**Target**, a TetR family transcriptional regulator from Burkholderiales (the sequence may be one domain of it): MPTRRTDEEFAHELTRLLSTEGVSSLTIGEIAQRMRCSRRRLYEIAPTKEALFVGICRDVLADNLERGFAAAHRESDAARAVSAYLHAALHTSGLSKAALADLDAIDSGRAVFDDYQLARVRGLESLLDAGMRQGLMAQHNPRLVSEAILGAAYRLRNQQFLKETGLKMGDAFSEFYEIILNGLLCRPEAGAGTS

**Starting binder**, a nanobody of 124 residues: QVQLQESGGGLEQAGDSLRLSCAASGLIISSKSRGWFRQAPGKEREFVAYIFAKTGVPYYTNSVKGRFTISRDNAKNTVYLQMNSLKPEDTAVYYCARGYFFNPLGYDADGFYWGQGTQVTVSS

Computed backbone of the complex, before any changes:
């Protein structure tokens, strides 16, 4: 390419490549060819293709977590904030099935994904704690509720479950969240439901 | 690897303003999200403000809301803390910090990179 890419443009292109195709089917040379860069350019970022890939995935997962917090931040109502956080987390906007499988196959990749899941739990716990302290949600152990919601969501993504029940994933999650949030939330006084 | 460099600290009178800067170097791919913690003498380090790089969403501890503004300049990879209406209680060493998987509601992360700190002193 005759024009220089900014570091941000380069990072975006590399992220799109690896988050879509994973890393197991590519050599470092093939990545360099696809990126139209030298192998040295890639080695400046990470010492191996696996380390490069895990670093990219960590960034994608961090972006997903931050989007969840941003979605919650835009809501003034604790119930809506929790719902927005949960729905943003469902729409992981970056890792294909191939990329997720490759991440699981790498020891440091599994660690990054576990750290991400724990961060999701702690974020939801913080939102629930805030809602309970504000009197908008019934008093429960917020960590217990956070673990239960995110653990159940993991099970509800199971392909065989969805196939056997005929449920679409989005509908299953929406119904589950409605059941749980209706059981958690304190109801507002009559007349408080104006926008 | 990652280096966070604070600047802009100093001595001010109550009611004055001060602007801190945090420049980051050493990472091209990683998230540029970061913020500020502070530590007064004999006290634990406490959260002040954090900004997410991609969304631009800022978070503040309650005691600084309305007085402090965090912002960023993506081109310079720099985050700013504008501190208005300073109080003697704001006296502290201010540390730039970047957290992996930062939770802005619990002020925790999977580890932090810390800057060296810059002293802010507010006299009455």
């Amino acid at each position: 390419m005759p024009t220089r890419r900014t570091d941000e443009e380069f990072a975006h292109e590399l992220t799109r490549l690896l988050s879509t195709e994973g890393v197991s089917s590519l050599t470092i040379g093939e990545i360099a060819q696809r990126m139209r860069c030298s192998r040295r350019r890639l080695y400046e970022i990470a010492p191996t293709k696996e380390a490069l890939f895990v670093g990219i995935c960590r960034d994608v997962l961090a972006d997903n977590l931050e989007r969840g917090f941003a979605a919650a931040h835009r809501e003034s109502d604790a119930a809506r904030a929790v719902s927005a956080y949960l729905h943003a987390a469902l729409h992981t906007s970056g890792l294909s099935k191939a990329a997720l499988a490759d991440l699981d196959a790498i020891d440091s990749g599994r660690a990054v994904f576990d750290d991400y899941q724990l961060a999701r739990v702690r974020g939801l716990e913080s939102l629930l704690d805030a809602g309970m302290r504000q009197g908008l949600m019934a008093q429960h152990n917020p960590r217990l509720v956070s673990e239960a919601i995110l653990g159940a969501a993991y099970r509800l993504r199971n392909q065989q479950f969805l196939k056997e029940t005929g449920l679409k994933m989005g509908d299953a999650f929406s119904e589950f969240y409605e059941i749980i949030l209706n059981g958690l939330l304190c109801r507002p006084e009559a007349g408080a439901g104006t926008s | 690897q990652v280096q966070l460099q604070e600047s802009g600290g100093g001595l001010e009178q109550a009611g004055d303003s001060l602007r801190l800067s945090c420049a980051a170097s050493g990472l091209i791919i990683s998230s540029k999200s970061r913020g500020w913690f502070r530590q007064a003498p004999g006290k634990e380090r406490e959260f002040v403000a954090y900004i997410f790089a991609k969304t631009g969403v800022p978070y503040y501890t309650n005691s600084v809301k309305g007085r402090f503004t965090i912002s960023r300049d993506n081109a310079k990879n720099t985050v700013y803390l504008q501190m208005n209406s300073l109080k003697p209680e704001d006296t502290a060493v201010y540390y730039c910090a970047r957290g992996y998987f930062f939770n802005p509601l619990g002020y925790d992360a999977d580890g932090f990179y810390w800057g060296q700190g810059t002293q802010v002193t507010v006299s009455s």

Residues are numbered sequentially along each chain as shown. The structures and outcomes below were all computed, not measured: they are what a structure prediction model expects, and real binding may differ.

The site on the target was built entirely from helices. Its middle was greasy, with Leu61, Ala62, Leu65, Phe69, Ala119 and Leu127, and charged residues surrounded it: Asp59, Asp63, Glu66 and Asp115 on the acidic side, Arg58, Arg67 and Arg122 on the basic side. In the starting model, the binder's CDR3 lay across the greasy part. Its Phe101 sat among Arg58, Leu61, Ala62, Leu65, Asp115, Tyr116 and Ala119, while Asn103, Pro104 and Leu105 gathered around Phe69. CDR2 covered the stretch from Asp63 to His73, and CDR1 reached Asp7, Ile45, Ile56 and Glu66. This starting binder was the first template.

## Mutant 1: Val57Thr and Phe101Gly

Val57Thr in CDR2 and Phe101Gly in CDR3 were predicted to bind much more weakly, so the template stayed as it was. Val57 had rested against the target's Ala70 and His73, and Phe101 had touched seven target residues. Neither replacement kept a steady contact, and the whole pose shifted. Glycine has no side chain to fill the space a phenylalanine leaves, which probably contributed to the loss.

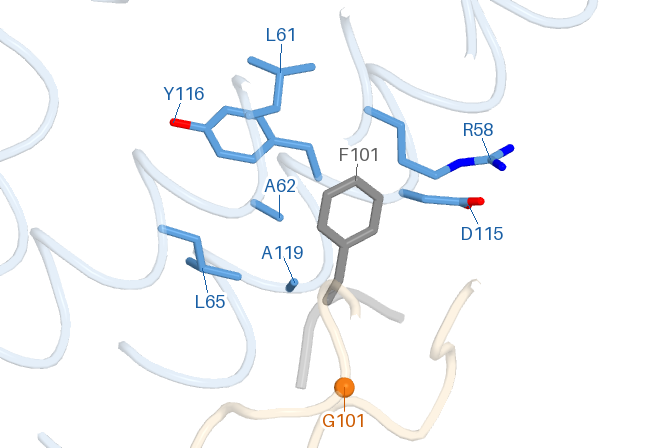
Phe101Gly, with the old side chain in gray, the new residue in orange and the target's Arg58, Leu61, Ala62, Leu65, Asp115, Tyr116 and Ala119 in blue. Dashes in these pictures mark polar contacts in a single prediction; only those that persist from model to model count as bonds in the text.

## Mutant 2: Phe101Trp and Phe102Gln

Here Phe101Trp was combined with Phe102Gln, next to it in CDR3. The predicted effect was strongly negative, and the template was kept. In the template, Phe101 was buried against the target while Phe102 only grazed Leu65 and Phe69. The model did not settle on a placement for the mutant, so its contacts cannot be compared. One possible reason is that tryptophan is larger than phenylalanine and may not have fitted the same space.

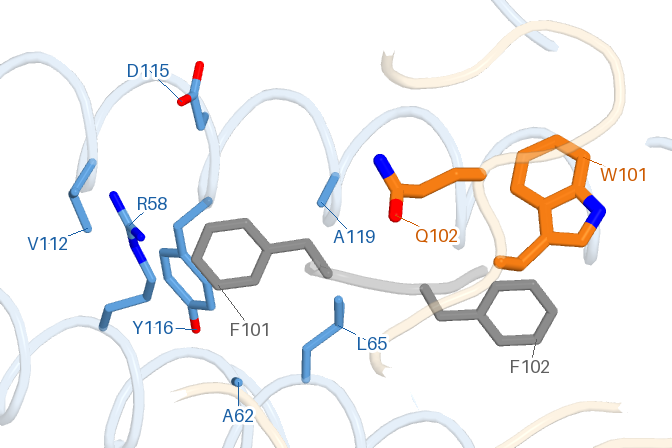
Phe101Trp and Phe102Gln laid onto the template's pose, near the target's Arg58, Ala62, Leu65, Val112, Asp115, Tyr116 and Ala119.

## Mutant 3: Pro58Arg and Asp110Tyr

Pro58Arg in CDR2 and Asp110Tyr in CDR3 together made the modelled interface worse, and the template did not change. Position 58 had no steady target contact before or after. Asp110 had been close to the target's Asp115, an unfavorable pairing of two negative charges. Tyr110 removed that clash of charge but made only slight contact with Asp115. The pose also moved, and Tyr59 lost its hydrogen bond to the backbone of the target's Phe69. The contacts do not show which mutation was responsible.

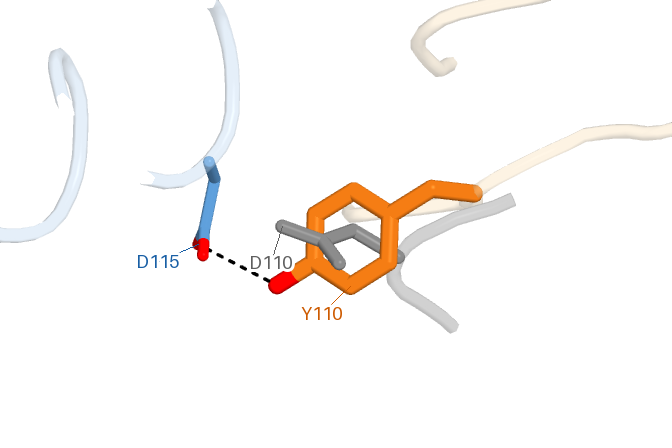
Asp110Tyr beside the target's Asp115.

## Mutant 4: Ser30Gly and Asn103Ala

Ser30Gly in CDR1 and Asn103Ala in CDR3 were predicted to be badly damaging as a pair, and neither was carried forward. Ser30 had been a marginal neighbor of the target's Asp59. Asn103 did more, lying against Phe69 and hydrogen bonding to Ser126. No reliable pose emerged for the mutant. Alanine cannot make a side-chain hydrogen bond, so the loss of that bond is a likely part of the explanation.

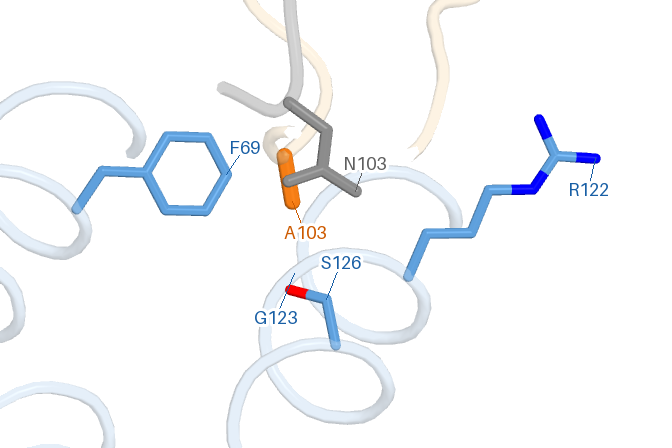
Asn103Ala near the target's Phe69, Arg122, Gly123 and Ser126.

## Mutant 5: Ile28Ala and Phe52Lys

With Ile28Ala in CDR1 and Phe52Lys in CDR2, the nanobody was predicted to bind far worse, and the template survived. Ile28 had touched the target's Asp7, and Phe52 had covered Glu66 and Phe69. The model gave no dependable placement for the mutant. Lysine could in principle attract Glu66, but it lacks the aromatic ring that had rested on Phe69, which may have mattered more.

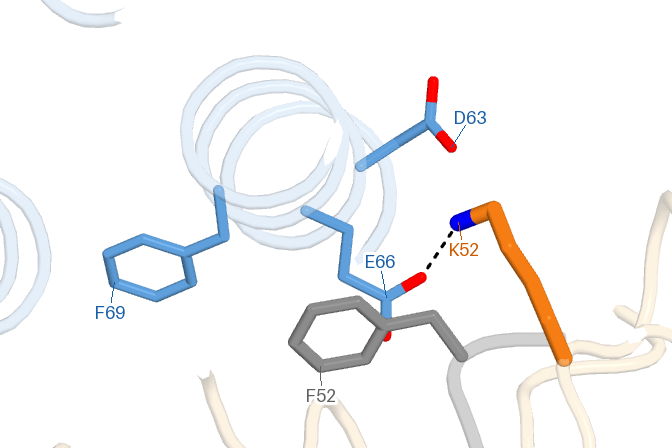
Phe52Lys near the target's Asp63, Glu66 and Phe69.

## Mutant 6: Asn103Met and Leu105Phe

Asn103Met and Leu105Phe, both in CDR3, brought a large predicted deterioration, so the template remained. Met103 gave up the contact with the target's Phe69 and the hydrogen bond to Ser126, and leaned on Ala119 and Arg122 instead. Phe105 still met Phe69 and Ser126 but lost Leu127. Methionine's side chain is greasy and could not replace the polar contact asparagine had made, a plausible cause of at least some of the harm.

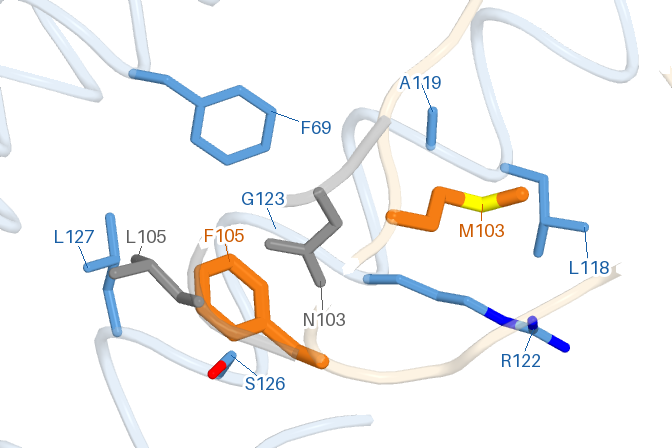
Asn103Met and Leu105Phe near the target's Phe69, Leu118, Ala119, Arg122, Gly123, Ser126 and Leu127.

## Mutant 7: Ser33Tyr and Thr55Phe

Ser33Tyr in CDR1 and Thr55Phe in CDR2 were predicted to weaken binding severely, and the template was retained. On paper, the contacts looked richer. Tyr33 replaced serine's hydrogen bond to the target's Glu66 with side-chain hydrogen bonds to the backbone of Ala62 and Asp63. Phe55 touched Glu66, Arg67 and Ala70, where Thr55 had met only Ala70. Tyr59, however, lost its hydrogen bond to the backbone of Phe69. That single loss hardly accounts for so large an effect, and the contacts leave it unexplained.

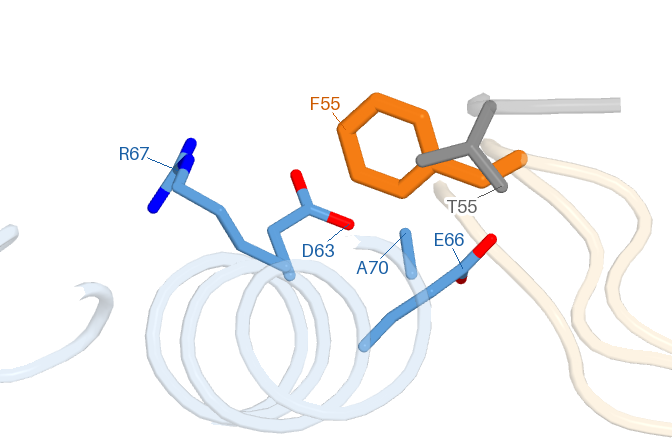
Thr55Phe near the target's Asp63, Glu66, Arg67 and Ala70.

## Mutant 8: Ser30Leu and Tyr100Ile

The combination of Ser30Leu in CDR1 and Tyr100Ile in CDR3 was predicted to bind worse, and the template stood. Directly, little changed: Leu30 brushed the target's Asp59 much as serine had, and Ile100 still lay against Arg58. Elsewhere, Tyr59 lost its hydrogen bond to the Phe69 backbone, and Leu105 lost its contact with Phe69. Isoleucine has neither tyrosine's ring nor its hydroxyl, which may have made it a poorer partner for Arg58.

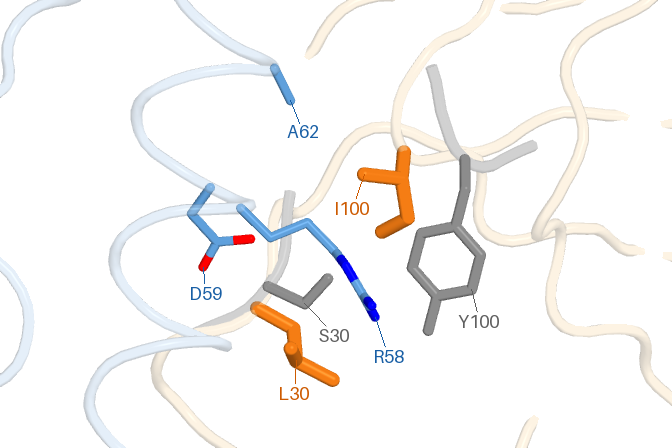
Ser30Leu and Tyr100Ile near the target's Arg58, Asp59 and Ala62.

## Mutant 9: Phe101Gln and Asp108Glu

Phe101Gln and Asp108Glu, both in CDR3, had a strongly negative predicted effect, leaving the template in place. Asp108 had only a light contact with the target's Arg122, and glutamate preserves its charge. Phe101 was the far more buried of the two. The mutant's pose was too uncertain to read. Glutamine is polar, so it was probably a poor substitute among Leu61, Ala62 and Leu65.

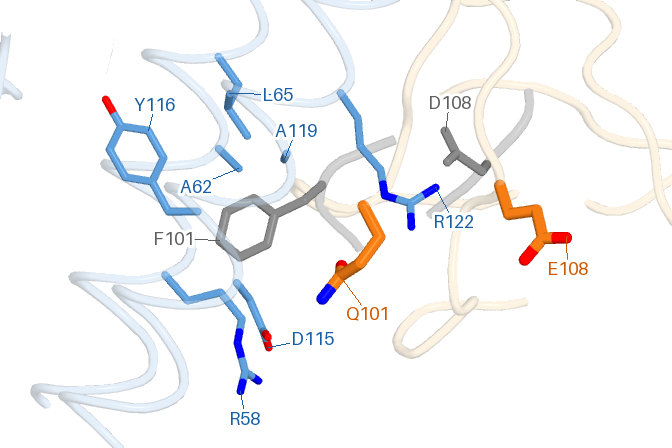
Phe101Gln and Asp108Glu near the target's Arg58, Ala62, Leu65, Asp115, Tyr116, Ala119 and Arg122.

## Mutant 10: Phe102Ala and Gly106Leu

Phe102Ala and Gly106Leu, again in CDR3, made the modelled interface deteriorate, and the template was unchanged. Both positions sat at the margin. Ala102 kept the same faint contact with the target's Leu65 and Phe69, and Leu106 added a light touch on Arg122 to the one on Ser126. With so little altered at the interface, the contacts do not explain the result.

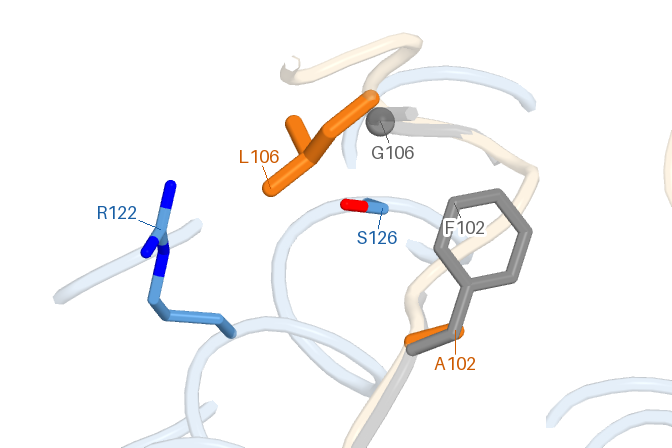
Phe102Ala and Gly106Leu near the target's Arg122 and Ser126.

## Mutant 11: Ser33Ala and Phe102Tyr

Ser33Ala in CDR1 and Phe102Tyr in CDR3 were predicted to be very damaging together, so the template carried on. Ser33 had hydrogen bonded to the target's Glu66, whereas Phe102 was a peripheral contact. No trustworthy pose was found for the mutant. Alanine lacks serine's hydroxyl and could not have kept the bond to Glu66, which may be part of the reason.

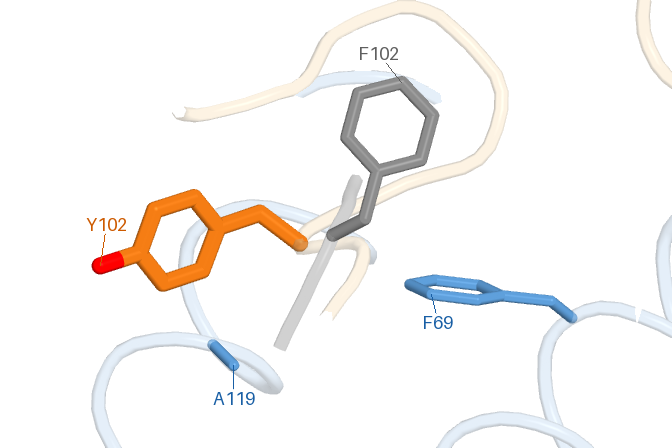
Phe102Tyr near the target's Phe69 and Ala119.

## Mutant 12: Tyr100Arg and Phe101Asp

Tyr100Arg and Phe101Asp put two charged residues side by side in CDR3. The mutant was predicted to bind far more weakly, and the template held. Tyr100 had rested on the target's Arg58, and Phe101 had filled the space between Arg58 and Ala119. The model could not place the mutant with confidence. In the template's pose, Arg100 would be near Arg58 and Asp101 near Asp115, so repulsion between like charges is a reasonable suspect.

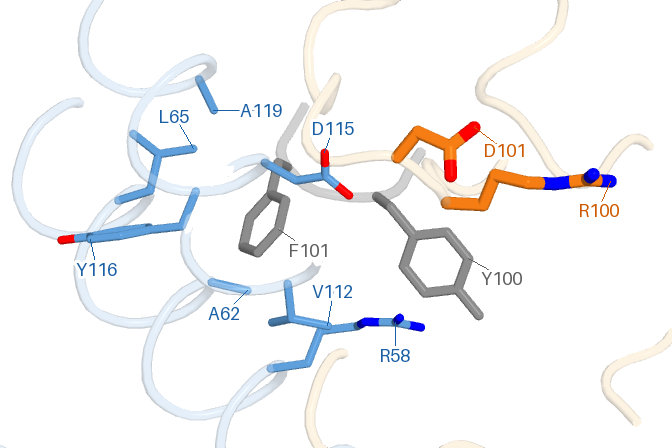
Tyr100Arg and Phe101Asp laid onto the template's pose, near the target's Arg58, Ala62, Leu65, Val112, Asp115, Tyr116 and Ala119.

## Mutant 13: Ser30Arg and Asn103Asp

Ser30Arg in CDR1 and Asn103Asp in CDR3 were predicted to bind less well, and the template was not replaced. Arg30 gained a salt bridge with the target's Asp7, and Asp103 kept a hydrogen bond to Ser126. But the pose shifted, and both position 103 and Leu105 lost contact with Phe69. Losing that greasy contact may have outweighed the new salt bridge.

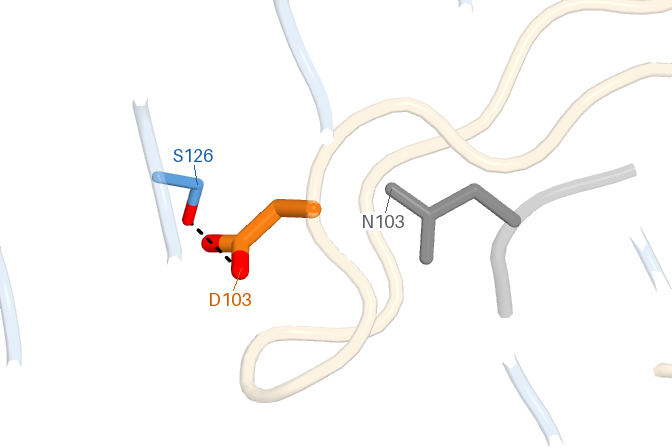
Asn103Asp beside the target's Ser126, with the old binder laid onto the new pose.

## Mutant 14: Ala53Pro and Tyr100Trp

Ala53Pro in CDR2 and Tyr100Trp in CDR3 produced a large negative predicted effect, and the template stayed. Ala53 had lightly touched the target's Glu66, while Tyr100 had lain against Arg58. The mutant had no well-defined pose. Tryptophan keeps an aromatic surface but is bulkier than tyrosine, and that extra size may have been hard to accommodate.

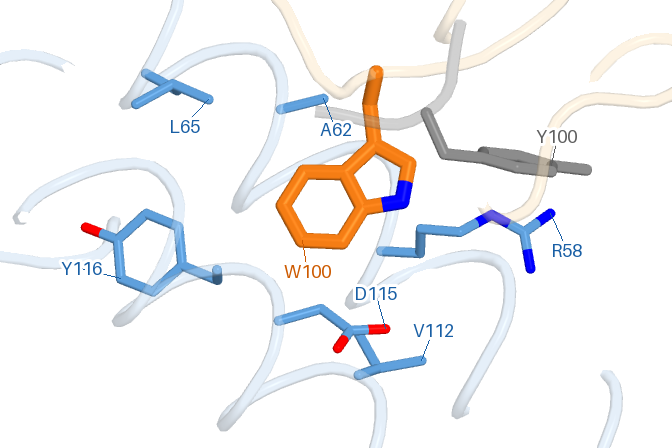
Tyr100Trp near the target's Arg58, Ala62, Leu65, Val112, Asp115 and Tyr116.

## Mutant 15: Ser30Gly and Leu105Phe

Ser30Gly in CDR1 and Leu105Phe in CDR3 were predicted to be advantageous together, and this mutant became the new template. The backbone of Gly30 hydrogen bonded to the target's Asp59, which Ser30 had only skimmed. Phe105 kept Phe69 and Leu127 and exchanged Ser126 for Ala72. Asp110 also gained a salt bridge with Arg122, although Asn103 lost its contact with Phe69. The larger aromatic side chain at 105 probably suited this greasy patch, but the pair was tested together, so the credit cannot be divided.

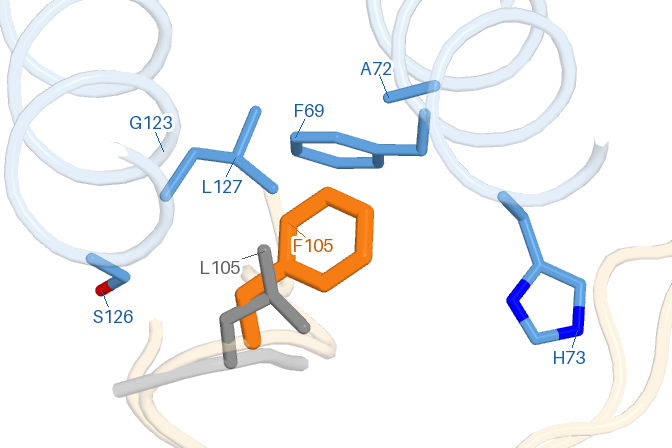
Leu105Phe near the target's Phe69, Ala72, His73, Gly123, Ser126 and Leu127.

## Mutant 16: Tyr100Phe and Asn103Leu

Tested on the new template, Tyr100Phe and Asn103Leu in CDR3 were predicted to bind much worse, and both were dropped. Tyr100 had been hydrogen bonding to the target's Arg58, and Asn103 to Ser126 and the backbone of Arg122. Phe100 kept only its packing against Arg58. Leu103 gained Phe69, Ala119 and Arg122 as greasy contacts but made no hydrogen bond. The loss of polar contacts at both positions is the likeliest explanation.

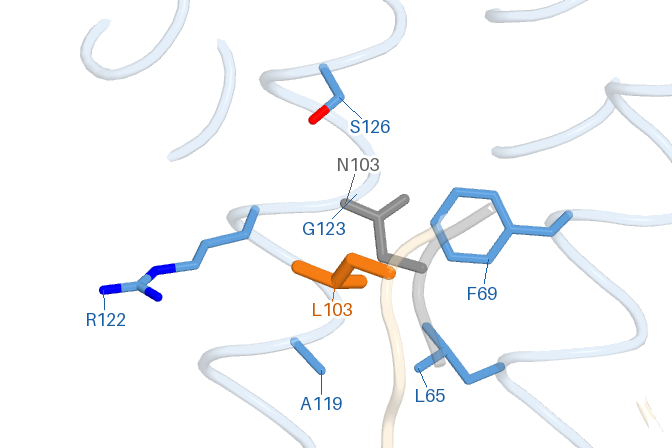
Asn103Leu near the target's Leu65, Phe69, Ala119, Arg122, Gly123 and Ser126.

## Mutant 17: Thr55Gln and Asp110Asn

Thr55Gln in CDR2 and Asp110Asn in CDR3 improved the modelled interface, and the mutant took over as the template. Gln55 hydrogen bonded to the target's Asp63 and touched Glu66 and Arg67, where Thr55 had reached only Glu66. Asp110 had a salt bridge with Arg122 but sat close to the like-charged Asp115. Asn110 hydrogen bonded to Arg122 and to the backbone of Asp115. Removing the repulsion while keeping a polar link to Arg122 probably helped, though the share owed to each mutation is unknown.

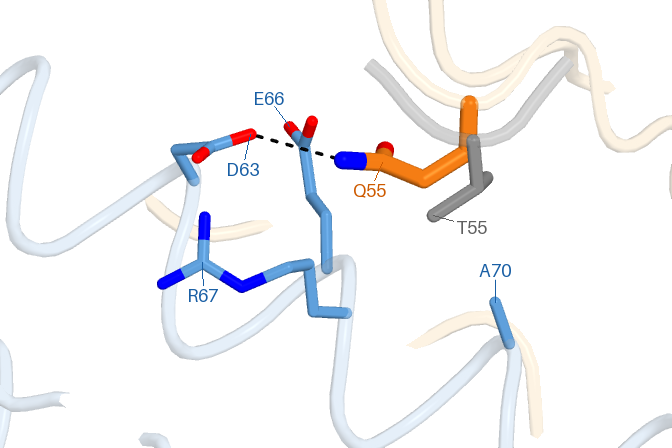
Thr55Gln near the target's Asp63, Glu66, Arg67 and Ala70.

## Mutant 18: Pro104Glu and Phe105Trp

Pro104Glu and Phe105Trp, neighbors in CDR3, were predicted to be severely damaging, and the template was kept. Pro104 had rested on the target's Phe69, while Phe105 had touched Phe69, Ala72, His73 and Leu127. Glu104 met His73 instead, and Trp105 had no steady contact at all. The pose shifted, and Gln55 lost its hydrogen bond to Asp63. Tryptophan's greater bulk may not have fitted where phenylalanine had.

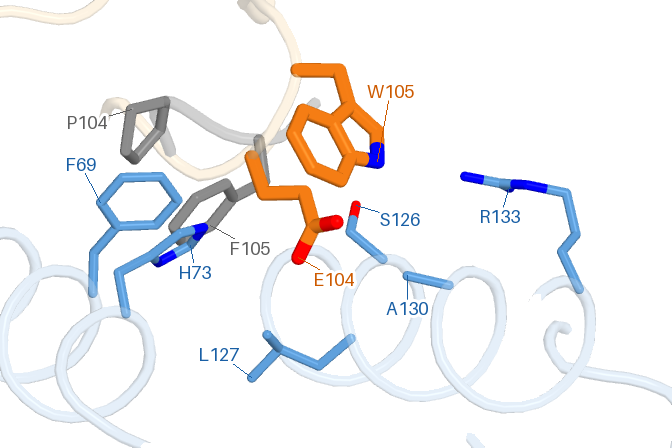
Pro104Glu and Phe105Trp near the target's Phe69, His73, Ser126, Leu127, Ala130 and Arg133, with the old binder laid onto the new pose.

## The best design

The best design overall was the template from mutant 17, predicted to bind better than the starting nanobody. It carried four mutations: Ser30Gly, Thr55Gln, Leu105Phe and Asp110Asn.

**Final binder**: QVQLQESGGGLEQAGDSLRLSCAASGLIIGSKSRGWFRQAPGKEREFVAYIFAKQGVPYYTNSVKGRFTISRDNAKNTVYLQMNSLKPEDTAVYYCARGYFFNPFGYDANGFYWGQGTQVTVSS

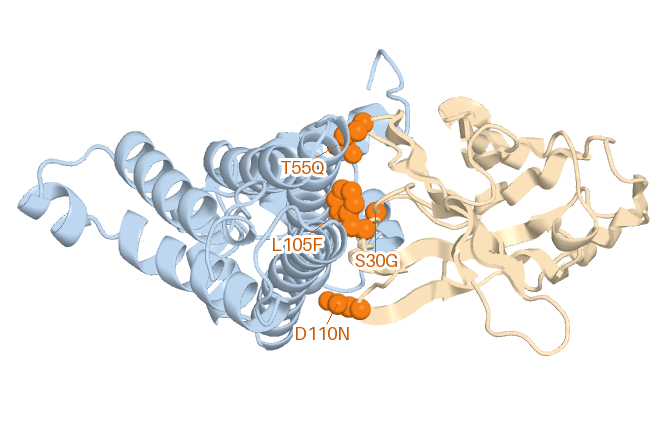
The whole final complex, with the target in pale blue, the binder in pale orange and the side chains that differ from the start as orange spheres.

## What this target wants from a binder

The predictions favor a CDR3 that carries most of the interface. Position 101 should be phenylalanine, filling the space between the target's Arg58 and Ala119: glycine, tryptophan, glutamine and aspartate all came with large predicted losses. Tyrosine is favored at 100, where its ring meets Arg58 and its hydroxyl can hydrogen bond. Asparagine is favored at 103, since alanine, methionine, aspartate and leucine all appeared in weaker mutants. These substitutions were always tested in pairs, so the evidence for each position is strong only in its consistency.

Ser30Gly and Leu105Phe each appeared in a failed mutant alongside a change at Asn103, then succeeded together with Asn103 intact. That points toward protecting Asn103 and placing phenylalanine at 105, near Phe69 and Leu127. Tryptophan at 105 fared badly, though Pro104Glu came with it.

Around the edge, the predictions favor uncharged polar side chains that can hydrogen bond: serine at 33 for Glu66, glutamine at 55 for Asp63, and asparagine at 110 for Arg122 and the backbone of Asp115. In CDR2, an aromatic residue at 52 seems worth keeping against Phe69.

What to avoid is a charge in the greasy center, a negative charge facing Asp115, and extra bulk where the fit is already close. New contacts alone are a poor guide too: Ser33Tyr with Thr55Phe gained several and was still predicted to bind far worse.